# Minibinder replacements against a Bdellovibrionales response regulatory domain

The target is the response regulatory domain-containing protein from Bdellovibrionales bacterium GWA2_49_15.

Target sequence: MAKLLFIDDDPDVHNLYGSFLRRRLHCQNISKYNRNSVTACENGPQAMALLKENPNFDLIVCDYCIPLKNGGDVWKYVRAHNPEIPFVLFTSQSLEELPEFDASFHGAGNVWLKKPAPPEKLLQIINSLLSEKTTSIFMS

Starting binder sequence: MSISARALFELAVEFAPESDVLSLFRVVLGPGFNPETSTERLTEAQARQLGRYVAQLIGVDDPELAERFRRANERFVAEEN

In silico complex, binder last:
Amino acid sequence: MAKLLFIDDDPDVHNLYGSFLRRRLHCQNISKYNRNSVTACENGPQAMALLKENPNFDLIVCDYCIPLKNGGDVWKYVRAHNPEIPFVLFTSQSLEELPEFDASFHGAGNVWLKKPAPPEKLLQIINSLLSEKTTSIFMS
Amino acid sequence: MSISARALFELAVEFAPESDVLSLFRVVLGPGFNPETSTERLTEAQARQLGRYVAQLIGVDDPELAERFRRANERFVAEEN
Repeated sequence: MAKLLFIDDDPDVHNLYGSFLRRRLHCQNISKYNRNSVTACENGPQAMALLKENPNFDLIVCDYCIPLKNGGDVWKYVRAHNPEIPFVLFTSQSLEELPEFDASFHGAGNVWLKKPAPPEKLLQIINSLLSEKTTSIFMS
Repeated sequence: MSISARALFELAVEFAPESDVLSLFRVVLGPGFNPETSTERLTEAQARQLGRYVAQLIGVDDPELAERFRRANERFVAEEN
């Protein structure tokens, strides 16, 4: 079962992308992830608390501009405590504006995707990162 | 070429649940989008972008309906100024 943490303060983003992912991941048989879940989260402190209490998340989707502690702070926490969890930075910010997400971010098998994006593109990235056979992050 | 965001919204809700379409339009156009009051005008590129996203939402459960929407959206965009 794949457990996704989706961090964004915009309820319309959760309704659009979260709903899409719950339906498509459930319908698409990712061989070992037949019963998937998407946990919605609205700010950095909530995300860190969830990760601390529930270390079994398989993938994180995180916006940069979220309240209290931003996506860079969440990334620093993940890098320090759960570095094995793939991290998708899904944000309207351009990557060159976000120095926290340097070559070590990309080299660890993580991905930046600019909002808004086609919902199927987000799904493709998630499926690629959850697959044990393929990591396609360097193939842009 | 100036395309009414409200008119495109009205087309999209014929094919997809209104709440899904509303969330999509707010994500792409901004949280202030209101289909009852919007006077927002879109470029051809923006209207096609919204149409692609709506079609992807529909296509999860109904690929044939998604294709009918894609054709309706293209016709709508081509006929609007």

All structures and binding effects described here are computed predictions, not laboratory measurements.

## S23M and D61R

With S23M and D61R in the starting binder, computed binding goes down, and the complex cannot be modelled reliably. Binder Ser23, in helix 2, hydrogen-bonds to target Asp12 and Asn15, while Asp61, in helix 3, forms a salt bridge with target Arg23. Methionine lacks the hydroxyl, and arginine would bring like charges together. Either could explain the loss.

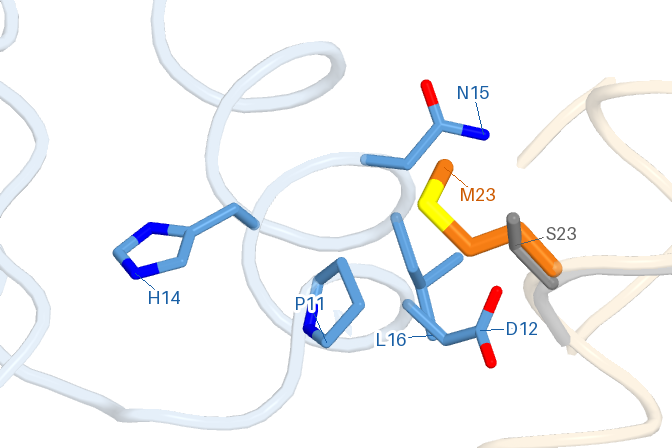
S23M on the earlier design's pose near target Asp12, Asn15 and Leu16, with the old side chain gray, the new one orange and target residues blue. Only one of the repeated predictions is pictured each time, with dashes for its possible hydrogen bonds; the description keeps to bonds found in a majority of the models.

## Q56R and V60Q

Pairing Q56R with V60Q in helix 3 is predicted to destabilize the complex, leaving the binder's position uncertain. Binder Gln56 hydrogen-bonds to the backbone of target Glu120, and Val60 rests against target Phe20, Arg23 and Arg24. Arginine may be too long to keep that bond, and polar glutamine may suit the phenyl ring less than valine does.

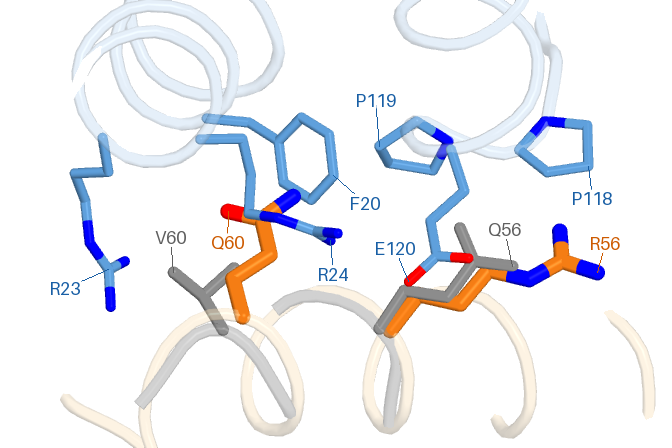
Q56R and V60Q on the earlier design's pose, with target Phe20, Arg23, Arg24 and Glu120.

## V27P and V60I

Computed binding drops for the mutant carrying V27P and V60I, and no dependable arrangement emerges. Binder Val27 lies against target Asp12, Val13 and Leu16. Proline lacks a backbone NH and probably distorts helix 2 there, although the extra bulk of Ile60 could also contribute. The starting design remains the current lead.

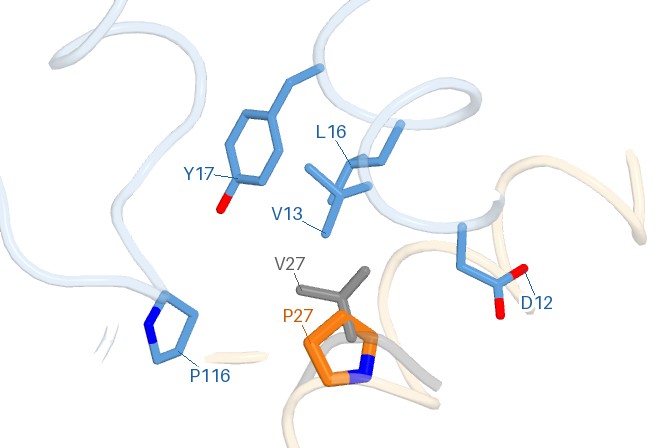
V27P on the earlier design's pose, beside target Asp12, Val13 and Leu16.

## T39D and Y53F

Together, T39D and Y53F are predicted to stabilize the complex. Binder Tyr53, in helix 3, lies along target Ala117, Pro118 and Pro119, and phenylalanine extends that contact to Pro116. Aromatic rings generally sit well against prolines. Loop position 39 has no lasting contact with the target before or after. Neither replacement can be credited alone, and both enter the current lead.

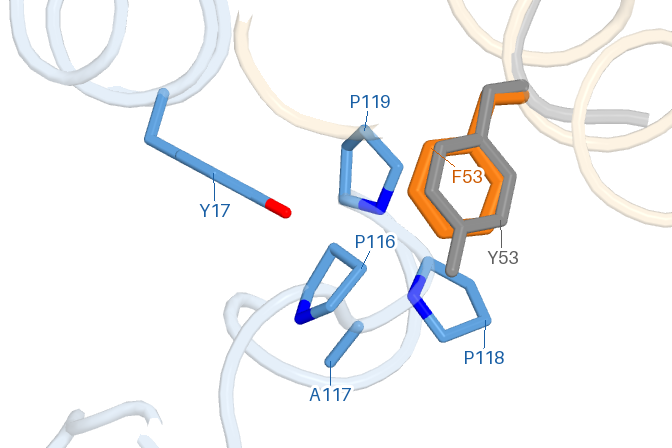
Y53F beside target Tyr17 and the stretch from Pro116 to Pro119.

## Q49R

Q49R sends computed binding down sharply. Binder Gln49, in helix 3, only grazes target Pro116, yet with arginine the binder has no reliable placement. A longer, positive side chain may be hard to accommodate beside the proline loop, but so light a contact does not explain so large a loss.

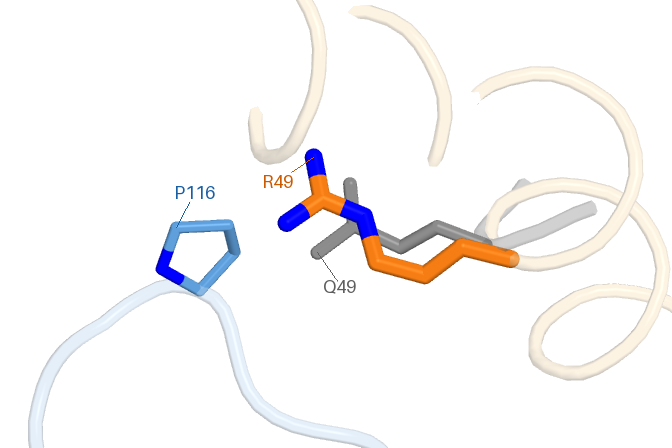
Q49R near target Pro116.

## F53L

The F53L replacement is predicted to destabilize the complex greatly, and the binding mode becomes uncertain. Binder Phe53 covers the target from Pro116 to Pro119. Leucine is also hydrophobic but has no broad, flat face, which suggests that shape matters here as well as nonpolar character.

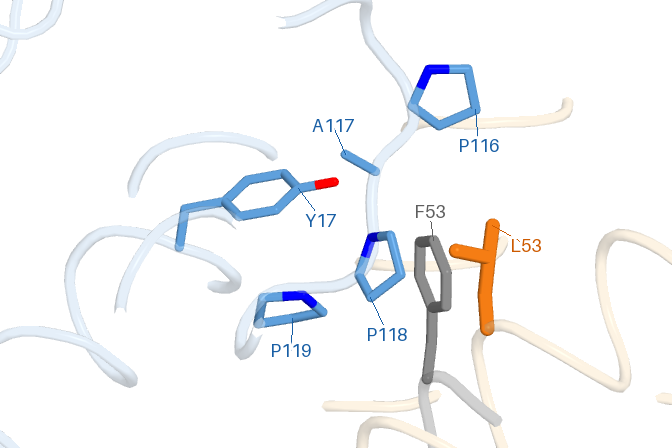
F53L with target Tyr17, Pro116, Ala117, Pro118 and Pro119.

## S4D and L22I

Computed binding goes up with S4D and L22I. Neither binder position, 4 in a loop or 22 in helix 2, touches the target consistently before or after, so the contacts do not explain the gain. An effect on the binder's own fold or charge is possible. The current lead takes on both replacements.

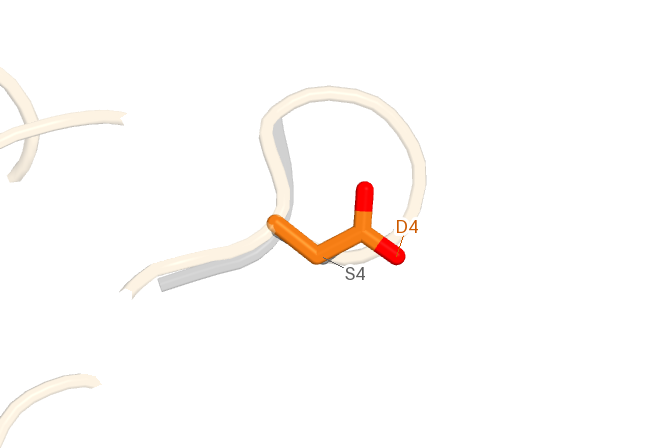
S4D, with no target residue close enough to be drawn.

## F53I

Introducing F53I lowers computed binding. Isoleucine still meets target Pro118 and Pro119 but loses Pro116 and Ala117, which the phenylalanine reaches. As with leucine, a branched aliphatic side chain seems a poor substitute for a ring that spans the loop.

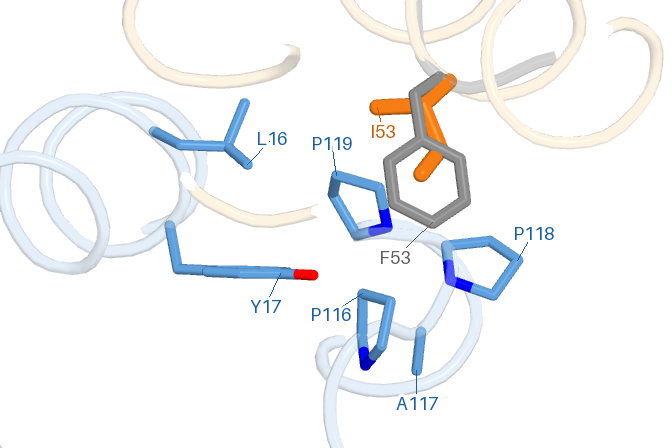
F53I near target Leu16, Tyr17 and Pro116 to Pro119.

## F53Y, Q56E and V60P

The combination of F53Y, Q56E and V60P is predicted to be strongly destabilizing, with no trustworthy model of the complex. Tyrosine already fits position 53 in the starting design, so the other replacements are likelier causes. Glu56 cannot donate a hydrogen bond as glutamine does, and it brings negative charge toward target Glu120. Pro60 may bend helix 3 where it meets target Phe20, Arg23 and Arg24.

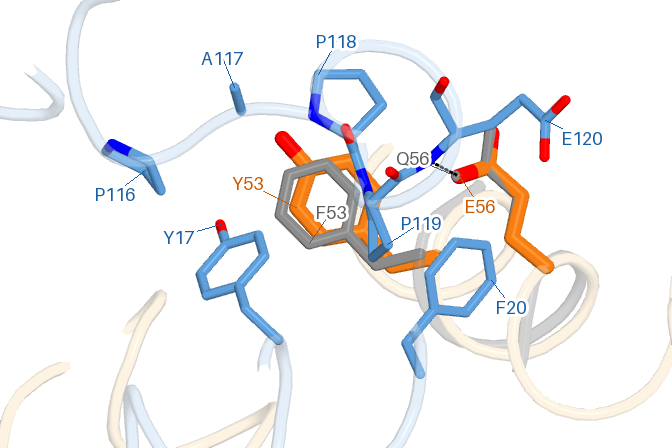
F53Y and Q56E with target Phe20 and Pro116 to Glu120.

## Q56A and V60P

Computed binding falls steeply when Q56A accompanies V60P. Binder Ala56 loses the hydrogen bond to the target Glu120 backbone and merely brushes Phe20 and Pro118 to Glu120. Pro60 keeps valine's contact with target Phe20 but gives up Arg23 and Arg24. Both side chains appear to reach too little of the target, though their separate costs are unknown.

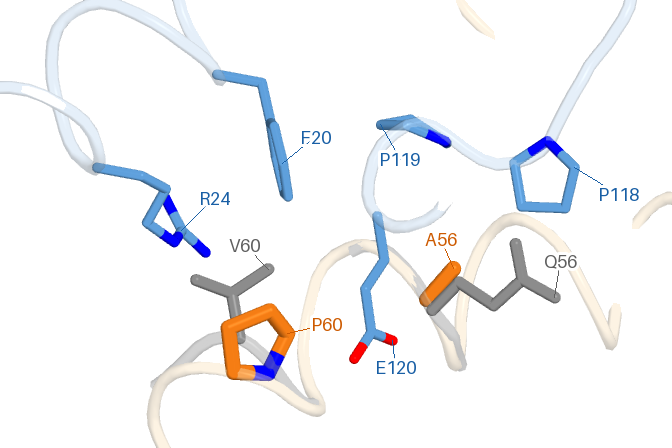
Q56A and V60P with target Phe20, Arg24 and Glu120, the old binder laid onto the new pose.

## R52E

R52E is predicted to stabilize the complex and joins the current lead. Binder position 52, in helix 3, makes no persistent target contact as either arginine or glutamate. The charge reversal might help through longer-range electrostatics or the stability of the helix, but no direct interaction accounts for it.

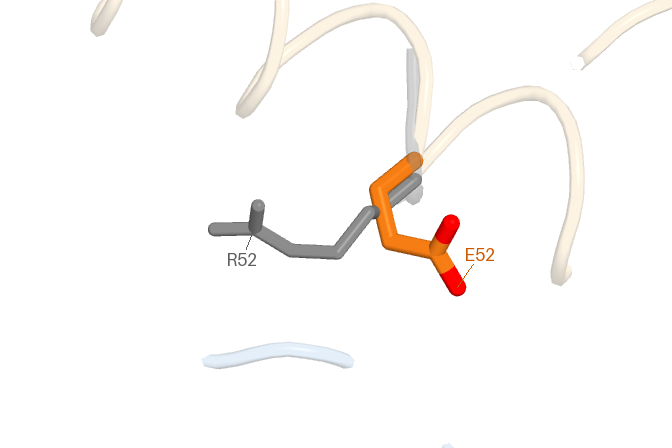
R52E, with no target residue near enough to show.

## F53L in the Glu52 background

In the updated lead, F53L again brings a large drop in computed binding and an unresolved binding mode. Asp4, Ile22 and Glu52 do not make up for removing the binder's ring from target Pro116 to Pro119, which strengthens the case for an aromatic residue here.

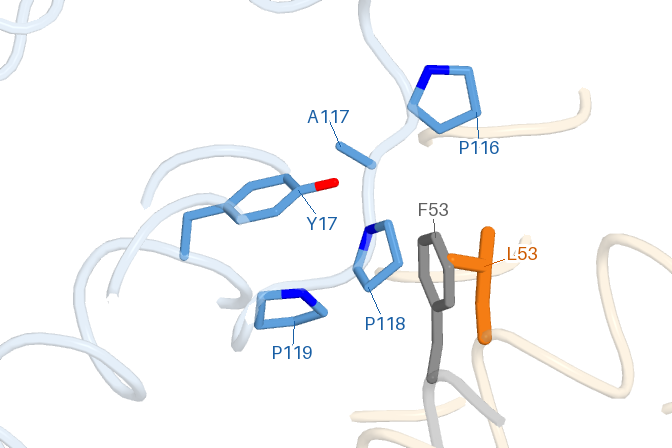
F53L alongside target Tyr17 and Pro116 to Pro119.

## F53Y

On its own, F53Y leaves computed binding about the same. Binder Tyr53 keeps target Ala117, Pro118 and Pro119 and loses contact with Pro116. The ring therefore seems to matter more than the presence of a hydroxyl, and the earlier gain from T39D with Y53F need not come from phenylalanine. The current lead retains Phe53.

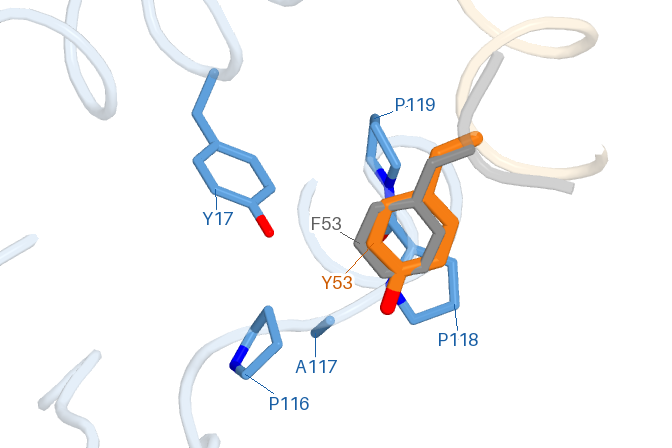
F53Y next to target Tyr17 and Pro116 to Pro119.

## Q46E and F53Y

Combining Q46E with F53Y is predicted to destabilize the complex severely. Yet binder Tyr53 covers target Pro116 to Pro119 and adds a hydrogen bond to the Pro116 backbone. Since F53Y alone makes little difference, the loss points to Q46E, at least in this pairing. Position 46, in helix 3, has no stable target contact in either form, so the reason is unclear.

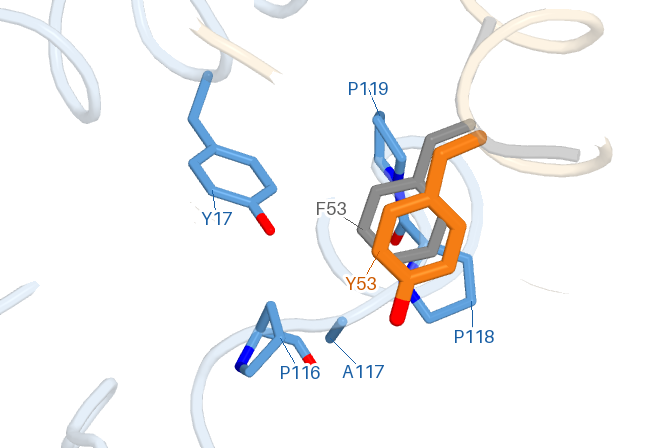
F53Y in the Q46E mutant, with target Tyr17 and Pro116 to Pro119.

## D20Y and V28E

With D20Y and V28E in helix 2, computed binding goes down a long way. Binder Asp20 only skims target Asn15, whereas tyrosine settles against Asn15 and Ser19. However, Val28's contact with target Pro116 fades to a light touch with glutamate, and binder Phe53 loses Pro116 too. A charge beside this nonpolar residue may cost more than the tyrosine adds, though neither replacement is tested alone.

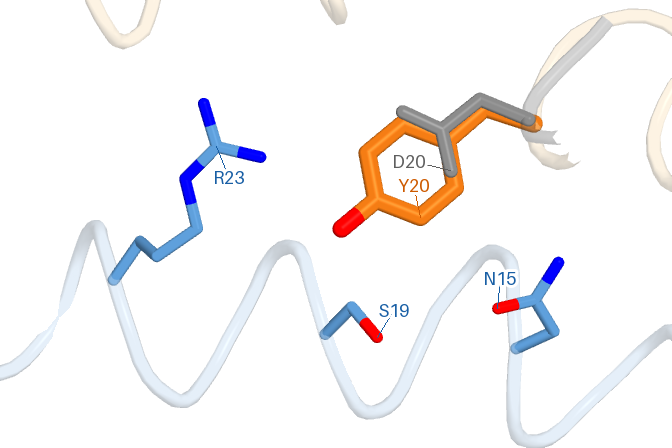
D20Y near target Asn15, Ser19 and Arg23.

## R26V and D61N

A large predicted destabilization follows R26V and D61N, and the binder cannot be placed with confidence. Binder Arg26, in helix 2, lies against target Asp12, whose charge it complements; valine is short and neutral. Asn61 keeps roughly the shape of aspartate but cannot form the salt bridge to target Arg23. Either lost charge could be responsible.

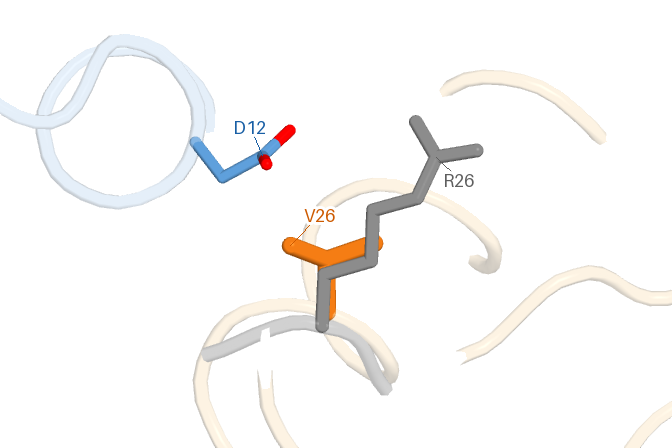
R26V on the earlier design's pose, next to target Asp12.

## N34R, F53Y and V54H

Computed binding rises with N34R, F53Y and V54H. Binder Tyr53 spans target Pro116 to Pro119 and hydrogen-bonds to the Pro116 backbone, while binder Leu57 gains contact with Pro119. Positions 34, in a loop, and 54, in helix 3, have no sustained target contact before or after.

F53Y alone is neutral, and the same hydrogen bond appears in the Q46E mutant, so tyrosine is unlikely to be the whole explanation. Arg34 or His54 may subtly adjust how the binder sits. All three replacements pass into the current lead.

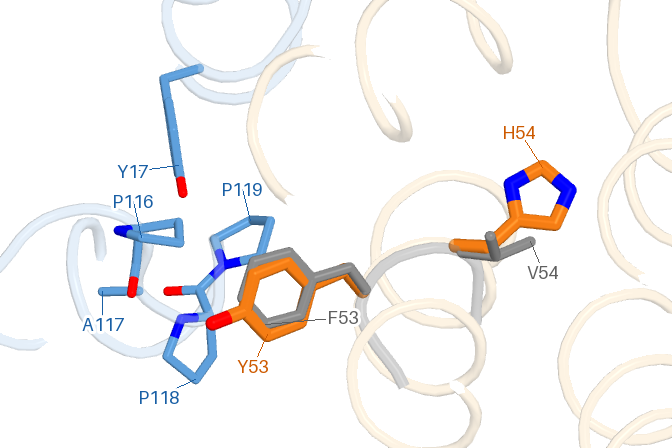
F53Y and V54H with target Tyr17 and Pro116 to Pro119.

## I3V, Q56S and L57M

The mutant with I3V, Q56S and L57M is predicted to be far less stable as a complex. Binder Ser56 loses the hydrogen bond to the target Glu120 backbone and only grazes Phe20, Pro119 and Glu120. Met57 keeps leucine's contacts with target Leu16 and Phe20 but loses Pro119.

New hydrogen bonds, from the Met57 backbone to target Arg23 and from Tyr53 to the target Ala117 backbone, do not compensate. Loop position 3 makes no regular target contact, so the weaker hold around Pro119 and Glu120 is the likelier cause.

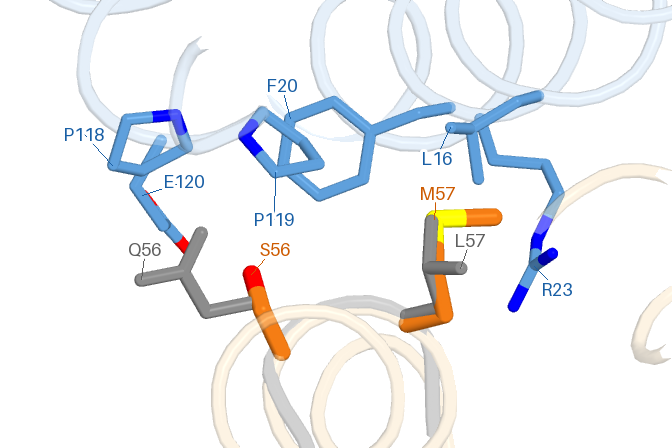
Q56S and L57M with target Leu16, Phe20, Arg23, Pro119 and Glu120.

## V60W

V60W takes computed binding down. Binder Trp60 still meets target Arg23 and Arg24 and reaches Cys27, but it loses valine's contact with Phe20. The large indole probably cannot fit where valine sits, and the added surface does not offset this.

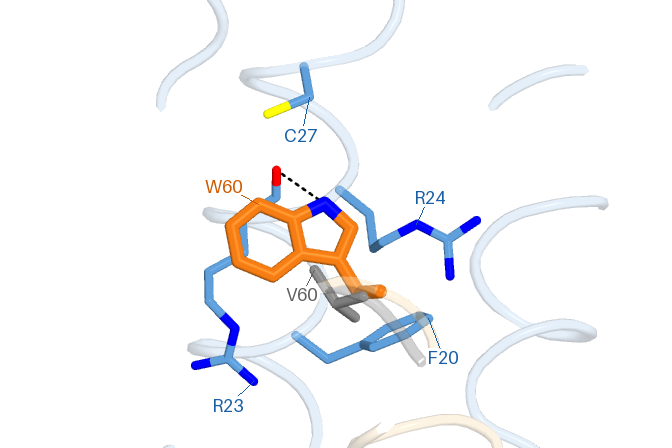
V60W among target Phe20, Arg23, Arg24 and Cys27.

## The resulting design

The best design is the lead established by N34R, F53Y and V54H. It differs from the start by S4D, L22I, N34R, T39D, R52E and V54H, with position 53 back at tyrosine. Its computed binding is far above that of the starting binder, and its interface is modelled with confidence.

Final binder sequence: MSIDARALFELAVEFAPESDVISLFRVVLGPGFRPETSDERLTEAQARQLGEYHAQLIGVDDPELAERFRRANERFVAEEN

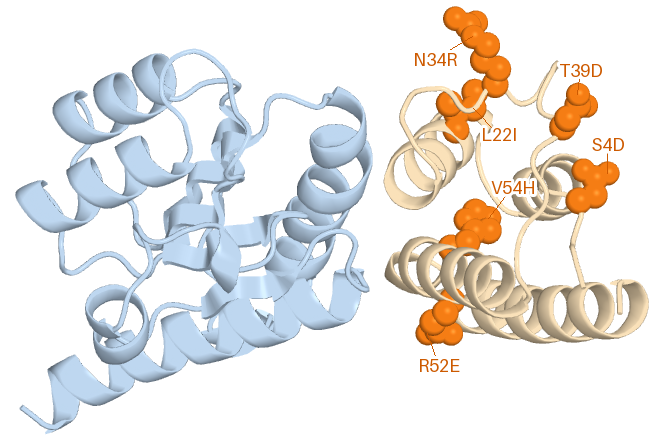
The whole final complex, with the target pale blue, the binder pale orange and side chains that differ from the start as orange spheres.

## What the target wants from a binder

The predictions favor an aromatic ring at binder position 53, lying across target Pro116 to Pro119. Phenylalanine and tyrosine both serve, whereas leucine and isoleucine lower computed binding. Nearby, they favor Gln56 for its hydrogen bond to the target Glu120 backbone, Leu57 against Leu16, Phe20 and Pro119, compact Val60 against Phe20, Arg23 and Arg24, and acidic Asp61 opposite Arg23.

On helix 2, the favored designs use small, polar Ser23 to hydrogen-bond with target Asp12 and Asn15, and basic Arg26 beside Asp12. Nonpolar Leu24 meets target Leu16, and Val27 covers Asp12, Val13 and Leu16. Apart from positions 53 and 60, these preferences rest on modelled contacts and combined replacements, so they are less certain.

The predictions argue against Arg49, Trp60 and probably Glu46. Mutants that put proline in the contact helices, shorten or charge position 56, remove the charge of Asp61, or place glutamate at position 28 also fare poorly, though always with other replacements present. Every retained difference from the start lies at a position without consistent target contact, so the predictions favor keeping the contact residues and varying the positions around them, checking each change.